# Shaping an antibody Fv against a Pseudomonas PAAR protein

The target is a PAAR domain-containing protein from Pseudomonas. Its binding site combines strands and loops with a stretch near the N-terminus. This document describes structures and binding effects that are computed, not measured.

Target sequence: MEINTTLTERYTNEESAEFLSAQPPIAIYRLATQGSQTRNGGVIQQATTKMEITLSGGQIVRVAQVGDEVQYPDGSTAQIVTGSGQETGDMALVGSRLSNGDEIIDTPQGTVYFVHYEGIPMAEDFLPPVEG

Starting Fv: VH: DVQLQESGPSLVKPSQTLSLTCSVTGDSISNGPWSWIRKFPGNRLEYMGYVSPEGEKVYNPSLKSRISITRDTSKNQYYLDLNSVTTEDTATYYCANPILGYWGQGTLVTVSA VL: DIVLTQSPATLSVTPGNSVSLSCRASQSVSNYLHWYQQKSHESPRLLIKYAFFRESGIPSRFRGRGRGTRFRLSINSVETEDFGMYFCQQSRNLLATFGGGTKLEIK

Computed backbone of the complex, before any changes:
């Protein structure tokens, strides 16, 4: 099911319906969960939202959020620091940045995502830039 | 045109499993998430859950110990199993993709001894 | 859980007059709020998606507005075919929820 933050522009109802149906997607951001992986080899072991997805093999994973920990093989950890924005519960995404500069690059689920449509901006706090 | 049709028993006894089939025509069930939604007497709607193109499922937590949604892509059908039913499960059951505006006609299932 | 509260429960109106139906969310749903019409013995019909966007084939007298926790569906110059139930539905969370509905009936 699509989660979408695209309605920050003023349109009439008729213009809005035609505009949204005609705009191609330019990016898709899948939700991160338990088992999501980072560029530098981290994994989300514990996710703190109450939202669950049953994978096709029957495994249940929880959706992660900003503040959740990523664990590394050497025992170190980092926190997720960017997400979908406060209006949507600050969910962790593929593309979320971590406190150590790492980034979530993959997730085991494919059904829940945000879509960025051309010409329709995402929320101001959707995956904000971080220094560094 | 996409069309959805529910099928299954109209009467189920308490403690049994309610099993419904949704037949989809005009689209492949591999393309969209497909949902089960029910309407209780008194017009209250409850979203029960869905199965995704990847075969992933999201269930209503109030039902998660009792509900299973599965699919058979070769038959273009998806299914609802609701275990251990009570009279409180009496409702009209819809298969749907509500955001795309696709709904079946609905099937009334009565749970009664 | 996100609870959607619709008001009024019943709205009696003479055809030709305009009405506004309310849906309030217990927490922000951003613009992930959709409106459905259901007439007796029919399936729900999608009217408005993402708070504003009228579905194809829906008359322009139907308009949606709102963001966050407060949403409205307006029907300008109600016609006799408009009577029935109206539901709001949120899709911000993985688990969608519906409002309790507003019955629009002839006065």
């Amino acid at each position: 099911m699509e989660i979408n933050t695209t309605l920050t522009e003023r349109y009439t109802n008729e213009e809005s319906a035609e505009f949204l149906s005609a705009q191609p997607p330019i990016a898709i951001y899948r939700l991160a969960t338990q088992g999501s992986q980072t560029r530098n080899g981290g994994v989300i072991q514990q996710a703190t939202t109450k939202m669950e997805i049953t994978l096709s093999g029957g495994q249940i994973v929880r959706v992660a959020q900003v503040g959740d920990e990523v664990q590394y093989p050497d025992g170190s950890t980092a926190q997720i620091v960017t997400g979908s924005g406060q209006e949507t519960g600050d969910m962790a995404l593929v593309g979320s940045r971590l406190s150590n500069g790492d980034e979530i690059i993959d997730t085991p689920q494919g059904t829940v995502y945000f879509v960025h449509y051309e010409g329709i901006p995402m929320a101001e706090d959707f995956l904000p830039p971080v220094e560094g | 045109d996409v069309q959805l049709q529910e099928s299954g028993p109209s009467l189920v006894k308490p403690s049994q499993t309610l099993s419904l089939t949704c037949s989809v025509t005009g689209d492949s069930i591999s393309n969209g998430p497909w949902s089960w939604i029910r309407k209780f007497p008194g017009n209250r709607l409850e979203y029960m859950g869905y199965v995704s193109p990847e075969g992933e499922k999201v269930y209503n937590p109030s039902l998660k110990s009792r509900i299973s949604i599965t699919r058979d892509t070769s038959k273009n059908q998806y299914y609802l199993d609701l275990n251990s039913v009570t009279t409180e499960d009496t409702a009209t059951y819809y298969c749907a993709n509500p955001i795309l505006g696709y709904w079946g006609q609905g099937t009334l299932v009565t749970v009664s001894a | 859980d996100i609870v959607l509260t619709q008001s009024p429960a019943t709205l009696s109106v003479t055809p030709g007059n305009s009405v506004s139906l309310s849906c309030r969310a217990s927490q922000s749903v951003s613009n992930y709020l959709h409106w459905y019409q259901q007439k007796s013995h029919e399936s729900p019909r999608l009217l408005i998606k993402y708070a504003f966007f009228r579905e194809s084939g829906i008359p322009s007298r139907f308009r949606g507005r709102g963001r966050g926790t407060r949403f409205r569906l307006s029907i300008n110059s109600v016609e006799t075919e408009d009577f029935g139930m109206y539901f709001c539905q949120q899709s911000r969370n993985l688990l969608a929820t519906f409002g309790g509905g507003t019955k629009l009936e002839i006065k």

Numbering is sequential along each chain, not an antibody scheme. Binder residues are marked VH or VL, and unmarked residues are the target's. Each variant is made from, and compared with, the current lead, initially the starting Fv.

## The light-chain loops and heavy-chain rim

If VL F52S goes into the binder, is the modelled complex more or less stable?

Result: More stable, so this becomes the current lead. In CDR-L2, VL Phe52 rests against Leu7, whereas serine has no lasting contact. VH Glu54 also leaves Gly110, and VL Arg54 loses its salt bridge to Glu14. These losses do not explain the predicted gain.

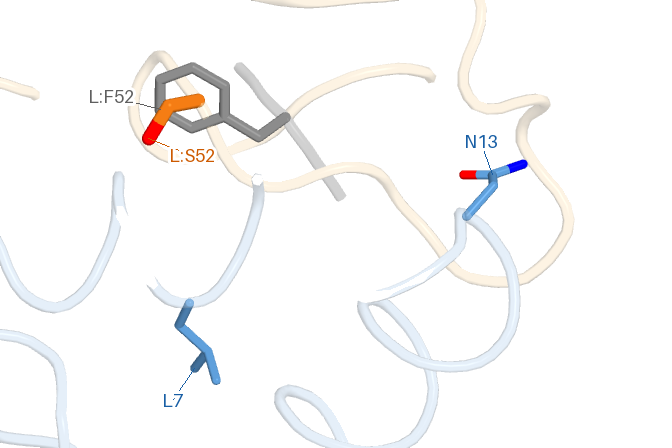
VL F52S near target Leu7 and Asn13, with the old side chain gray, the new one orange and target residues blue. Only one of the repeated predictions is pictured each time, with dashes for its possible hydrogen bonds; only those that persist from model to model count as bonds in the text.

VH P33I with VH E54D: keep or toss, going by predicted binding?

Result: Toss; predicted binding worsens greatly. In the lead, VH Pro33 in CDR-H1 has no regular partner, and VH Glu54 in CDR-H2 only grazes Ser56. The variant cannot be placed reliably on the target, and neither mutation can be singled out.

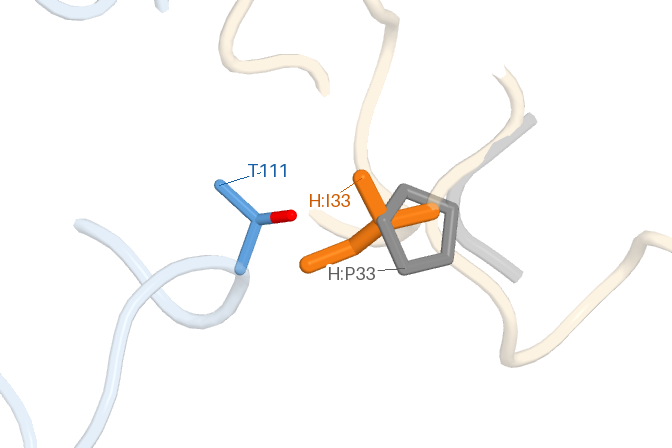
VH P33I near target Thr111, with the variant overlaid on the earlier design's pose.

Quick check on VL S30R: predicted gain, loss, or wash?

Result: A large loss. VL Ser30 in CDR-L1 sits against Glu87, but the arginine lies on Met1 in a shifted pose. VL Arg67 loses its salt bridge to Glu87, VL Tyr32 leaves Thr88 and Phe114, and VH Lys64 approaches the like-charged Arg62. The long side chain may not fit this particular pose.

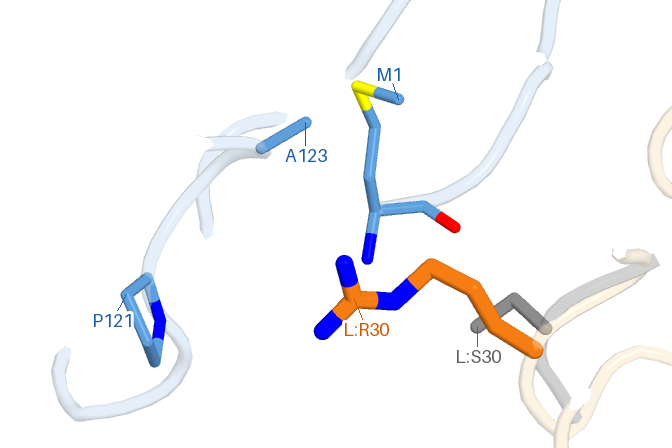
VL S30R near target Met1, Pro121 and Ala123, with the old binder overlaid on the new pose.

Is the variant with VL Y32T and VL F53M expected to bind less well than the current lead?

Result: Yes, less well, so it is dropped. In CDR-L1, VL Tyr32 covers Thr88 and Phe114, a contact the small threonine does not keep. In CDR-L2, VL Phe53 lies on Leu20, while methionine meets Ala17. The pose moves and the Glu87 salt bridge breaks. Losing two aromatic rings plausibly costs packing, though their shares are unknown.

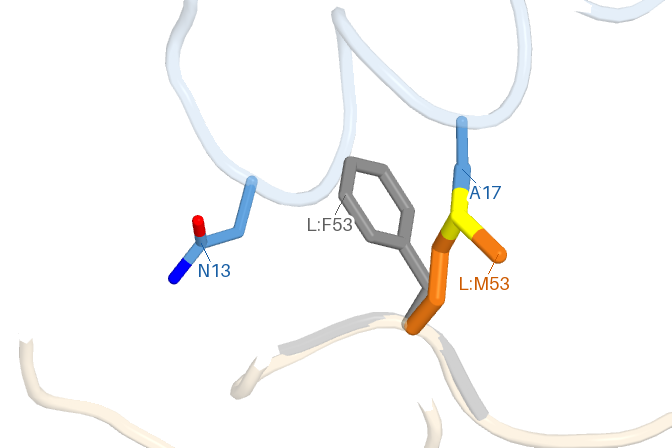
VL F53M near target Asn13 and Ala17, with the old binder overlaid on the new pose.

## CDR-H1, CDR-L1 and neighboring loops

What verdict does VH P33K with VL N31F earn for predicted binding?

Result: Favorable; it goes up, and both mutations enter the lead. Neither old residue holds a steady contact. Now VH Lys33 packs against Thr111 and hydrogen-bonds to its backbone, while VL Phe31 meets Phe19, Tyr117 and Ile120, a hydrophobic patch suited to a ring. As the pose shifts, VH Ser52 gains a hydrogen bond to Thr111 and VH Glu54 a salt bridge to Arg10. Either mutation, or both, may drive the gain.

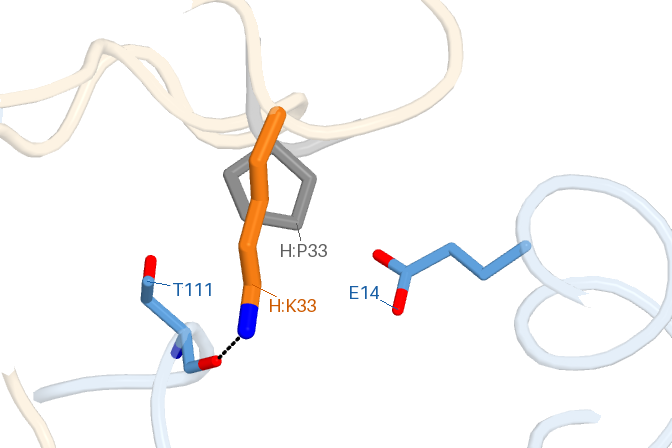
VH P33K near target Glu14 and Thr111.

With VH G32S and VH G55F, is the modelled complex more or less stable?

Result: Far less stable, so the lead stands. VH Gly32 in CDR-H1 skims Asn13 and Glu14, and VH Gly55 in CDR-H2 skims Ser56. No dependable pose emerges for the variant. Glycine permits tight turns and close approach, so a side chain at either position may distort a loop or crowd the target.

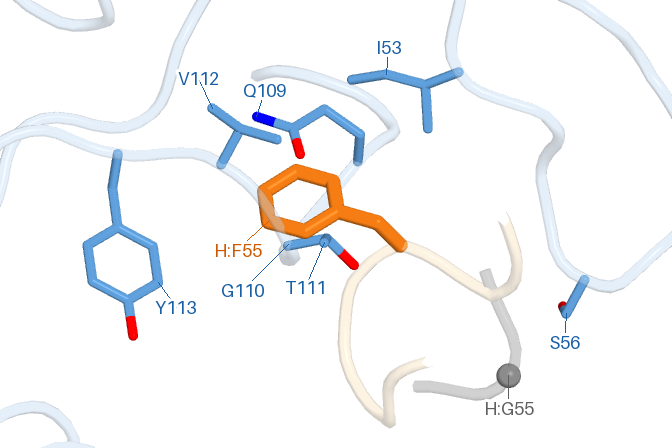
VH G55F near target Ile53, Ser56 and Gln109 through Tyr113, with the variant overlaid on the earlier design's pose.

VH L100Y with VL R92K: keep or toss, as far as predicted binding goes?

Result: Toss; predicted binding falls sharply. VH Leu100 in CDR-H3 leans on Glu14, a contact tyrosine loses. In CDR-L3, lysine touches Thr88 just as VL Arg92 does. The pose changes, parting VH Glu54 from Arg10 and VL Tyr50 from Glu15. A poor tyrosine fit is plausible, but the lysine may contribute.

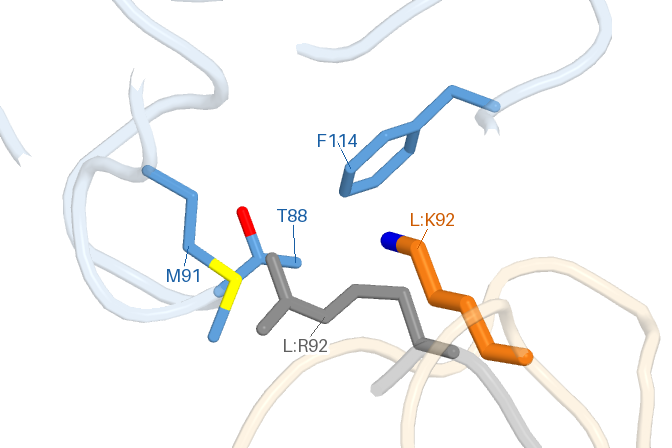
VL R92K near target Thr88, Met91 and Phe114.

Quick check on VL F53M with VL N93S: predicted gain, loss, or wash?

Result: A heavy loss. VL Phe53 now sits against Phe19, and methionine trades that aromatic partner for little Ala17. VL Asn93 in CDR-L3 brushes Met51 and Met91, while serine holds no contact. The binder shifts, and VH Ser52 loses Thr111. The ring pairing may help set the pose, although this variant does not isolate it.

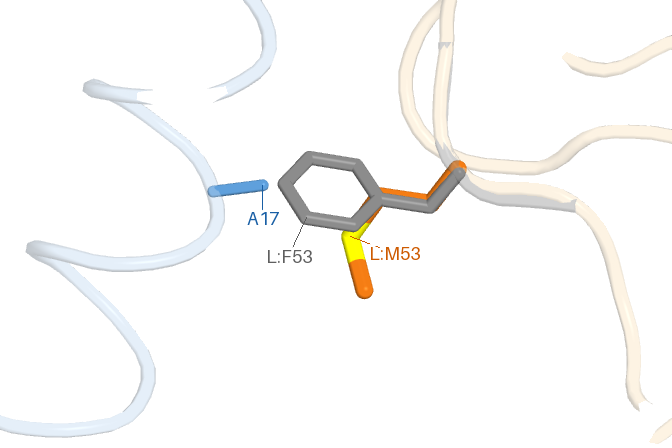
VL F53M near target Ala17, with the old binder overlaid on the new pose.

Is VL S30R, made in the current lead, expected to weaken binding?

Result: No, predicted binding is about the same, and the lead keeps serine. VL Ser30 has no steady partner in this pose. Arginine reaches Met122 and hydrogen-bonds to the Val115 backbone, while VL Tyr50 loses its hydrogen bond to Glu15, perhaps an even trade. The mutation's earlier cost apparently depends on the surrounding pose.

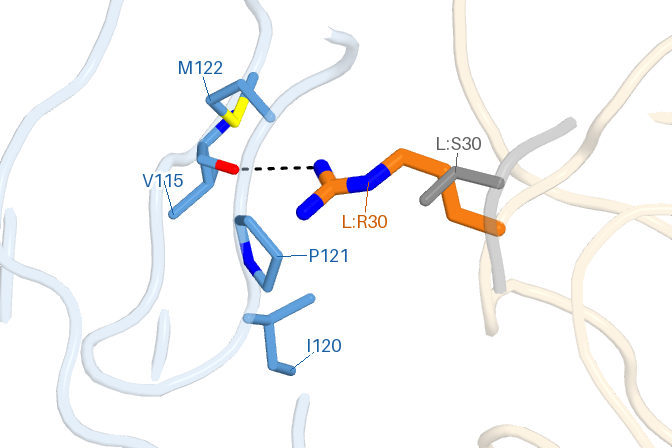
VL S30R near target Val115, Ile120, Pro121 and Met122.

## CDR-H2 and the third loops

What is the predicted binding verdict on VH E56D with VH L100P?

Result: Unfavorable; it drops steeply, and the pair is discarded. VH Glu56 in CDR-H2 lies against Leu55, Gln109 and Thr111, hydrogen-bonding to the Gly110 and Thr111 backbone and the Thr111 side chain. Aspartate keeps the Gly110 bond and adds one to the Ser56 backbone, but loses Gln109 and its bonds to Thr111. Proline gives up VH Leu100's contact with Glu14, and the pose shifts. The shorter acid probably lacks reach, though proline may also reshape CDR-H3.

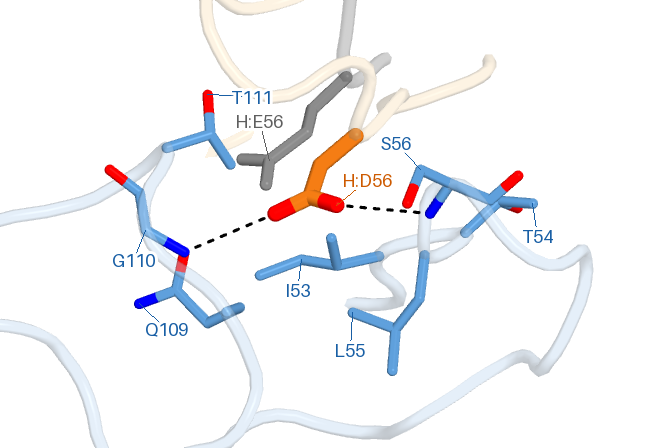
VH E56D near target Ile53 through Ser56 and Gln109 through Thr111.

If VH K57T and VL L94F go in, is the modelled complex more or less stable?

Result: More stable, and both are carried forward. Threonine loses VH Lys57's packing on Thr54 but preserves the backbone-to-backbone hydrogen bond. In CDR-L3, VL Leu94 touches Met51, Ile53 and Val112, and phenylalanine retains Met51 and Val112. Threonine favors extended backbones and a ring could fill this nonpolar spot better, but the contacts alone do not account for the gain.

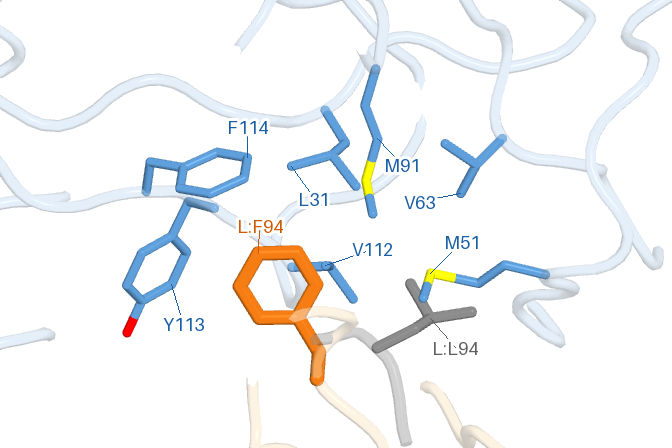
VL L94F near target Leu31, Met51, Val63, Met91, Val112 and Phe114.

VH V58N: keep or toss, on predicted binding?

Result: Toss; predicted binding is far worse. VH Val58 in CDR-H2 packs against Ile53 on a target strand, and with asparagine no credible pose is found. This lone mutation suggests that a polar amide cannot replace a branched, nonpolar side chain here.

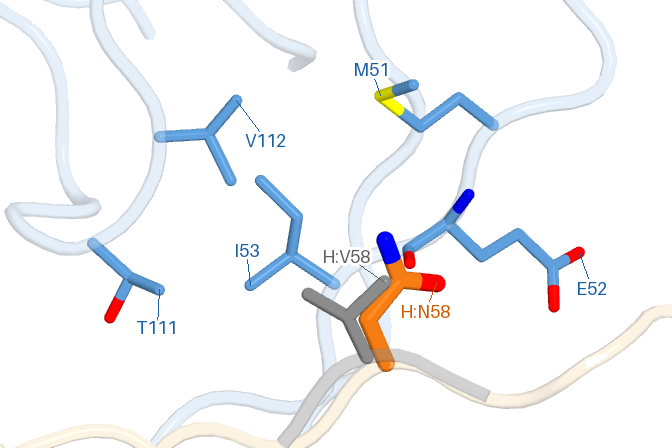
VH V58N near target Met51 through Ile53, Thr111 and Val112, with the variant overlaid on the earlier design's pose.

Quick check on VL F53Q with VL F94W: predicted gain, loss, or wash?

Result: A loss, so the lead is unchanged. Glutamine gives up VL Phe53's contact with Phe19 and only brushes Ala17 and Leu20. Tryptophan keeps VL Phe94's contact with Met51 but swaps Val112 for Met91. The pose moves, and VH Tyr50 replaces VH Ser52 in bonding to Thr111. The missing ring, the oversized one, or both could be responsible.

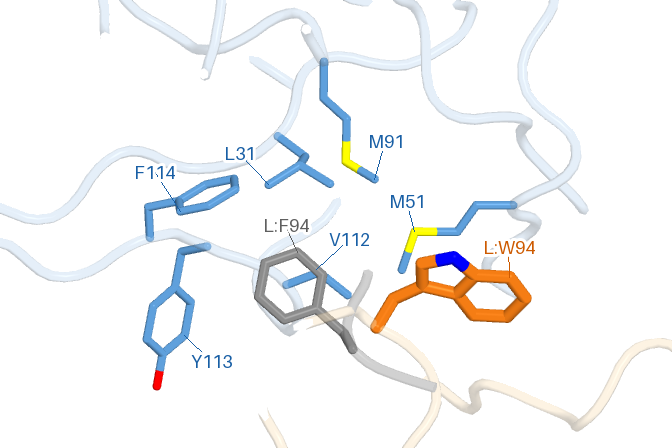
VL F94W near target Leu31, Met51, Met91, Val112 and Phe114.

## The Gly110 loop and CDR-L2

Is the variant with VH E54L and VL Y50Q expected to bind less well than the current lead?

Result: No, it is predicted to bind better and becomes the lead. Leucine stays on Gly110 but forfeits VH Glu54's salt bridge to Arg10 and hydrogen bond to Thr111. Glutamine keeps VL Tyr50's contact with Phe19, packs on Glu15 instead of hydrogen-bonding to it, and bonds to the Ser16 backbone. VL Lys49 loses its salt bridge to Glu15. Closer fit may outweigh the lost salt bridges, though the credit cannot be divided.

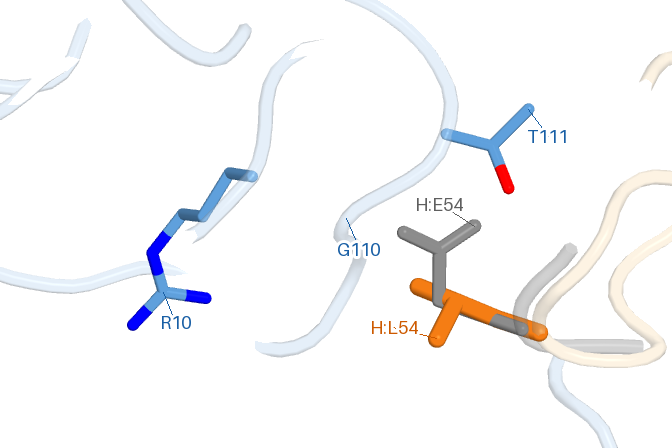
VH E54L near target Arg10, Gly110 and Thr111.

What verdict does VH L54D get for predicted binding?

Result: Unfavorable; it goes down markedly, so leucine stays. VH Leu54 covers Gly110, whereas aspartate just grazes Ser56. The pose shifts, and both VH Ser52 and VH Glu56 lose hydrogen bonds to Thr111. Aspartate probably holds its charge too close to the loop and lacks the nonpolar surface that leucine, and to a degree glutamate, provide.

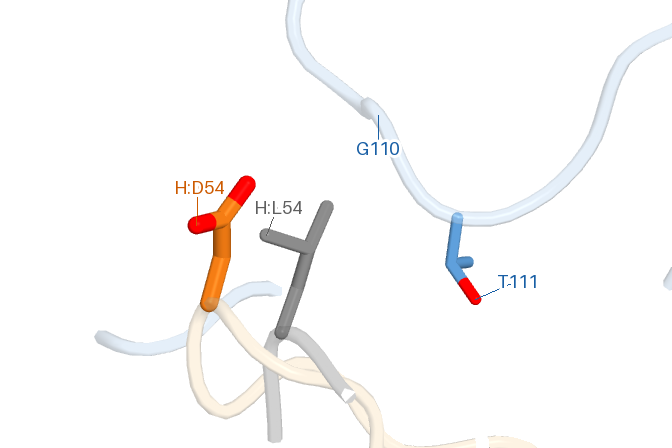
VH L54D near target Gly110 and Thr111.

## What the predictions favor

The best design overall carries VH P33K, E54L and K57T with VL N31F, Y50Q, F52S and L94F. It has a confidently modelled interface and is predicted to bind far better than the start.

Final Fv: VH: DVQLQESGPSLVKPSQTLSLTCSVTGDSISNGKWSWIRKFPGNRLEYMGYVSPLGETVYNPSLKSRISITRDTSKNQYYLDLNSVTTEDTATYYCANPILGYWGQGTLVTVSA VL: DIVLTQSPATLSVTPGNSVSLSCRASQSVSFYLHWYQQKSHESPRLLIKQASFRESGIPSRFRGRGRGTRFRLSINSVETEDFGMYFCQQSRNFLATFGGGTKLEIK

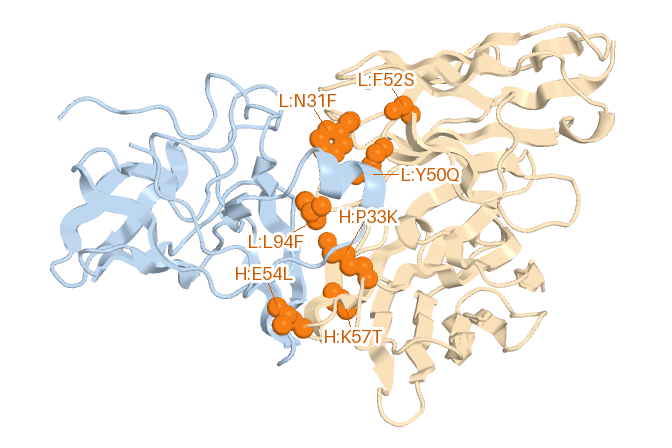
The whole final complex, with the target pale blue, the binder pale orange and side chains that differ from the start as orange spheres.

On the heavy chain, the predictions favor gripping the Gly110–Thr111 loop with hydrogen bonds from VH Lys33, VH Ser52 and a full-length VH Glu56, with nonpolar VH Leu54 over Gly110. The neighboring target strand takes a backbone bond from VH Thr57 and hydrophobic packing from VH Val58. VH Leu100 rests on Glu14.

On the light chain, they favor aromatic rings at VL 31 and VL 53 around Phe19, a polar VL Gln50 reaching the Ser16 backbone, and phenylalanine at VL 94 against Met51 and Val112. A small serine suffices at VL 52.

The clearest things to avoid are aspartate at VH 54 and asparagine at VH 58, each costly on its own in the models. Paired mutations also argue, less firmly, against shortening VH Glu56, replacing VH Gly32, VH Gly55, VH Leu100 or VL Phe53, or enlarging VL Phe94 to tryptophan.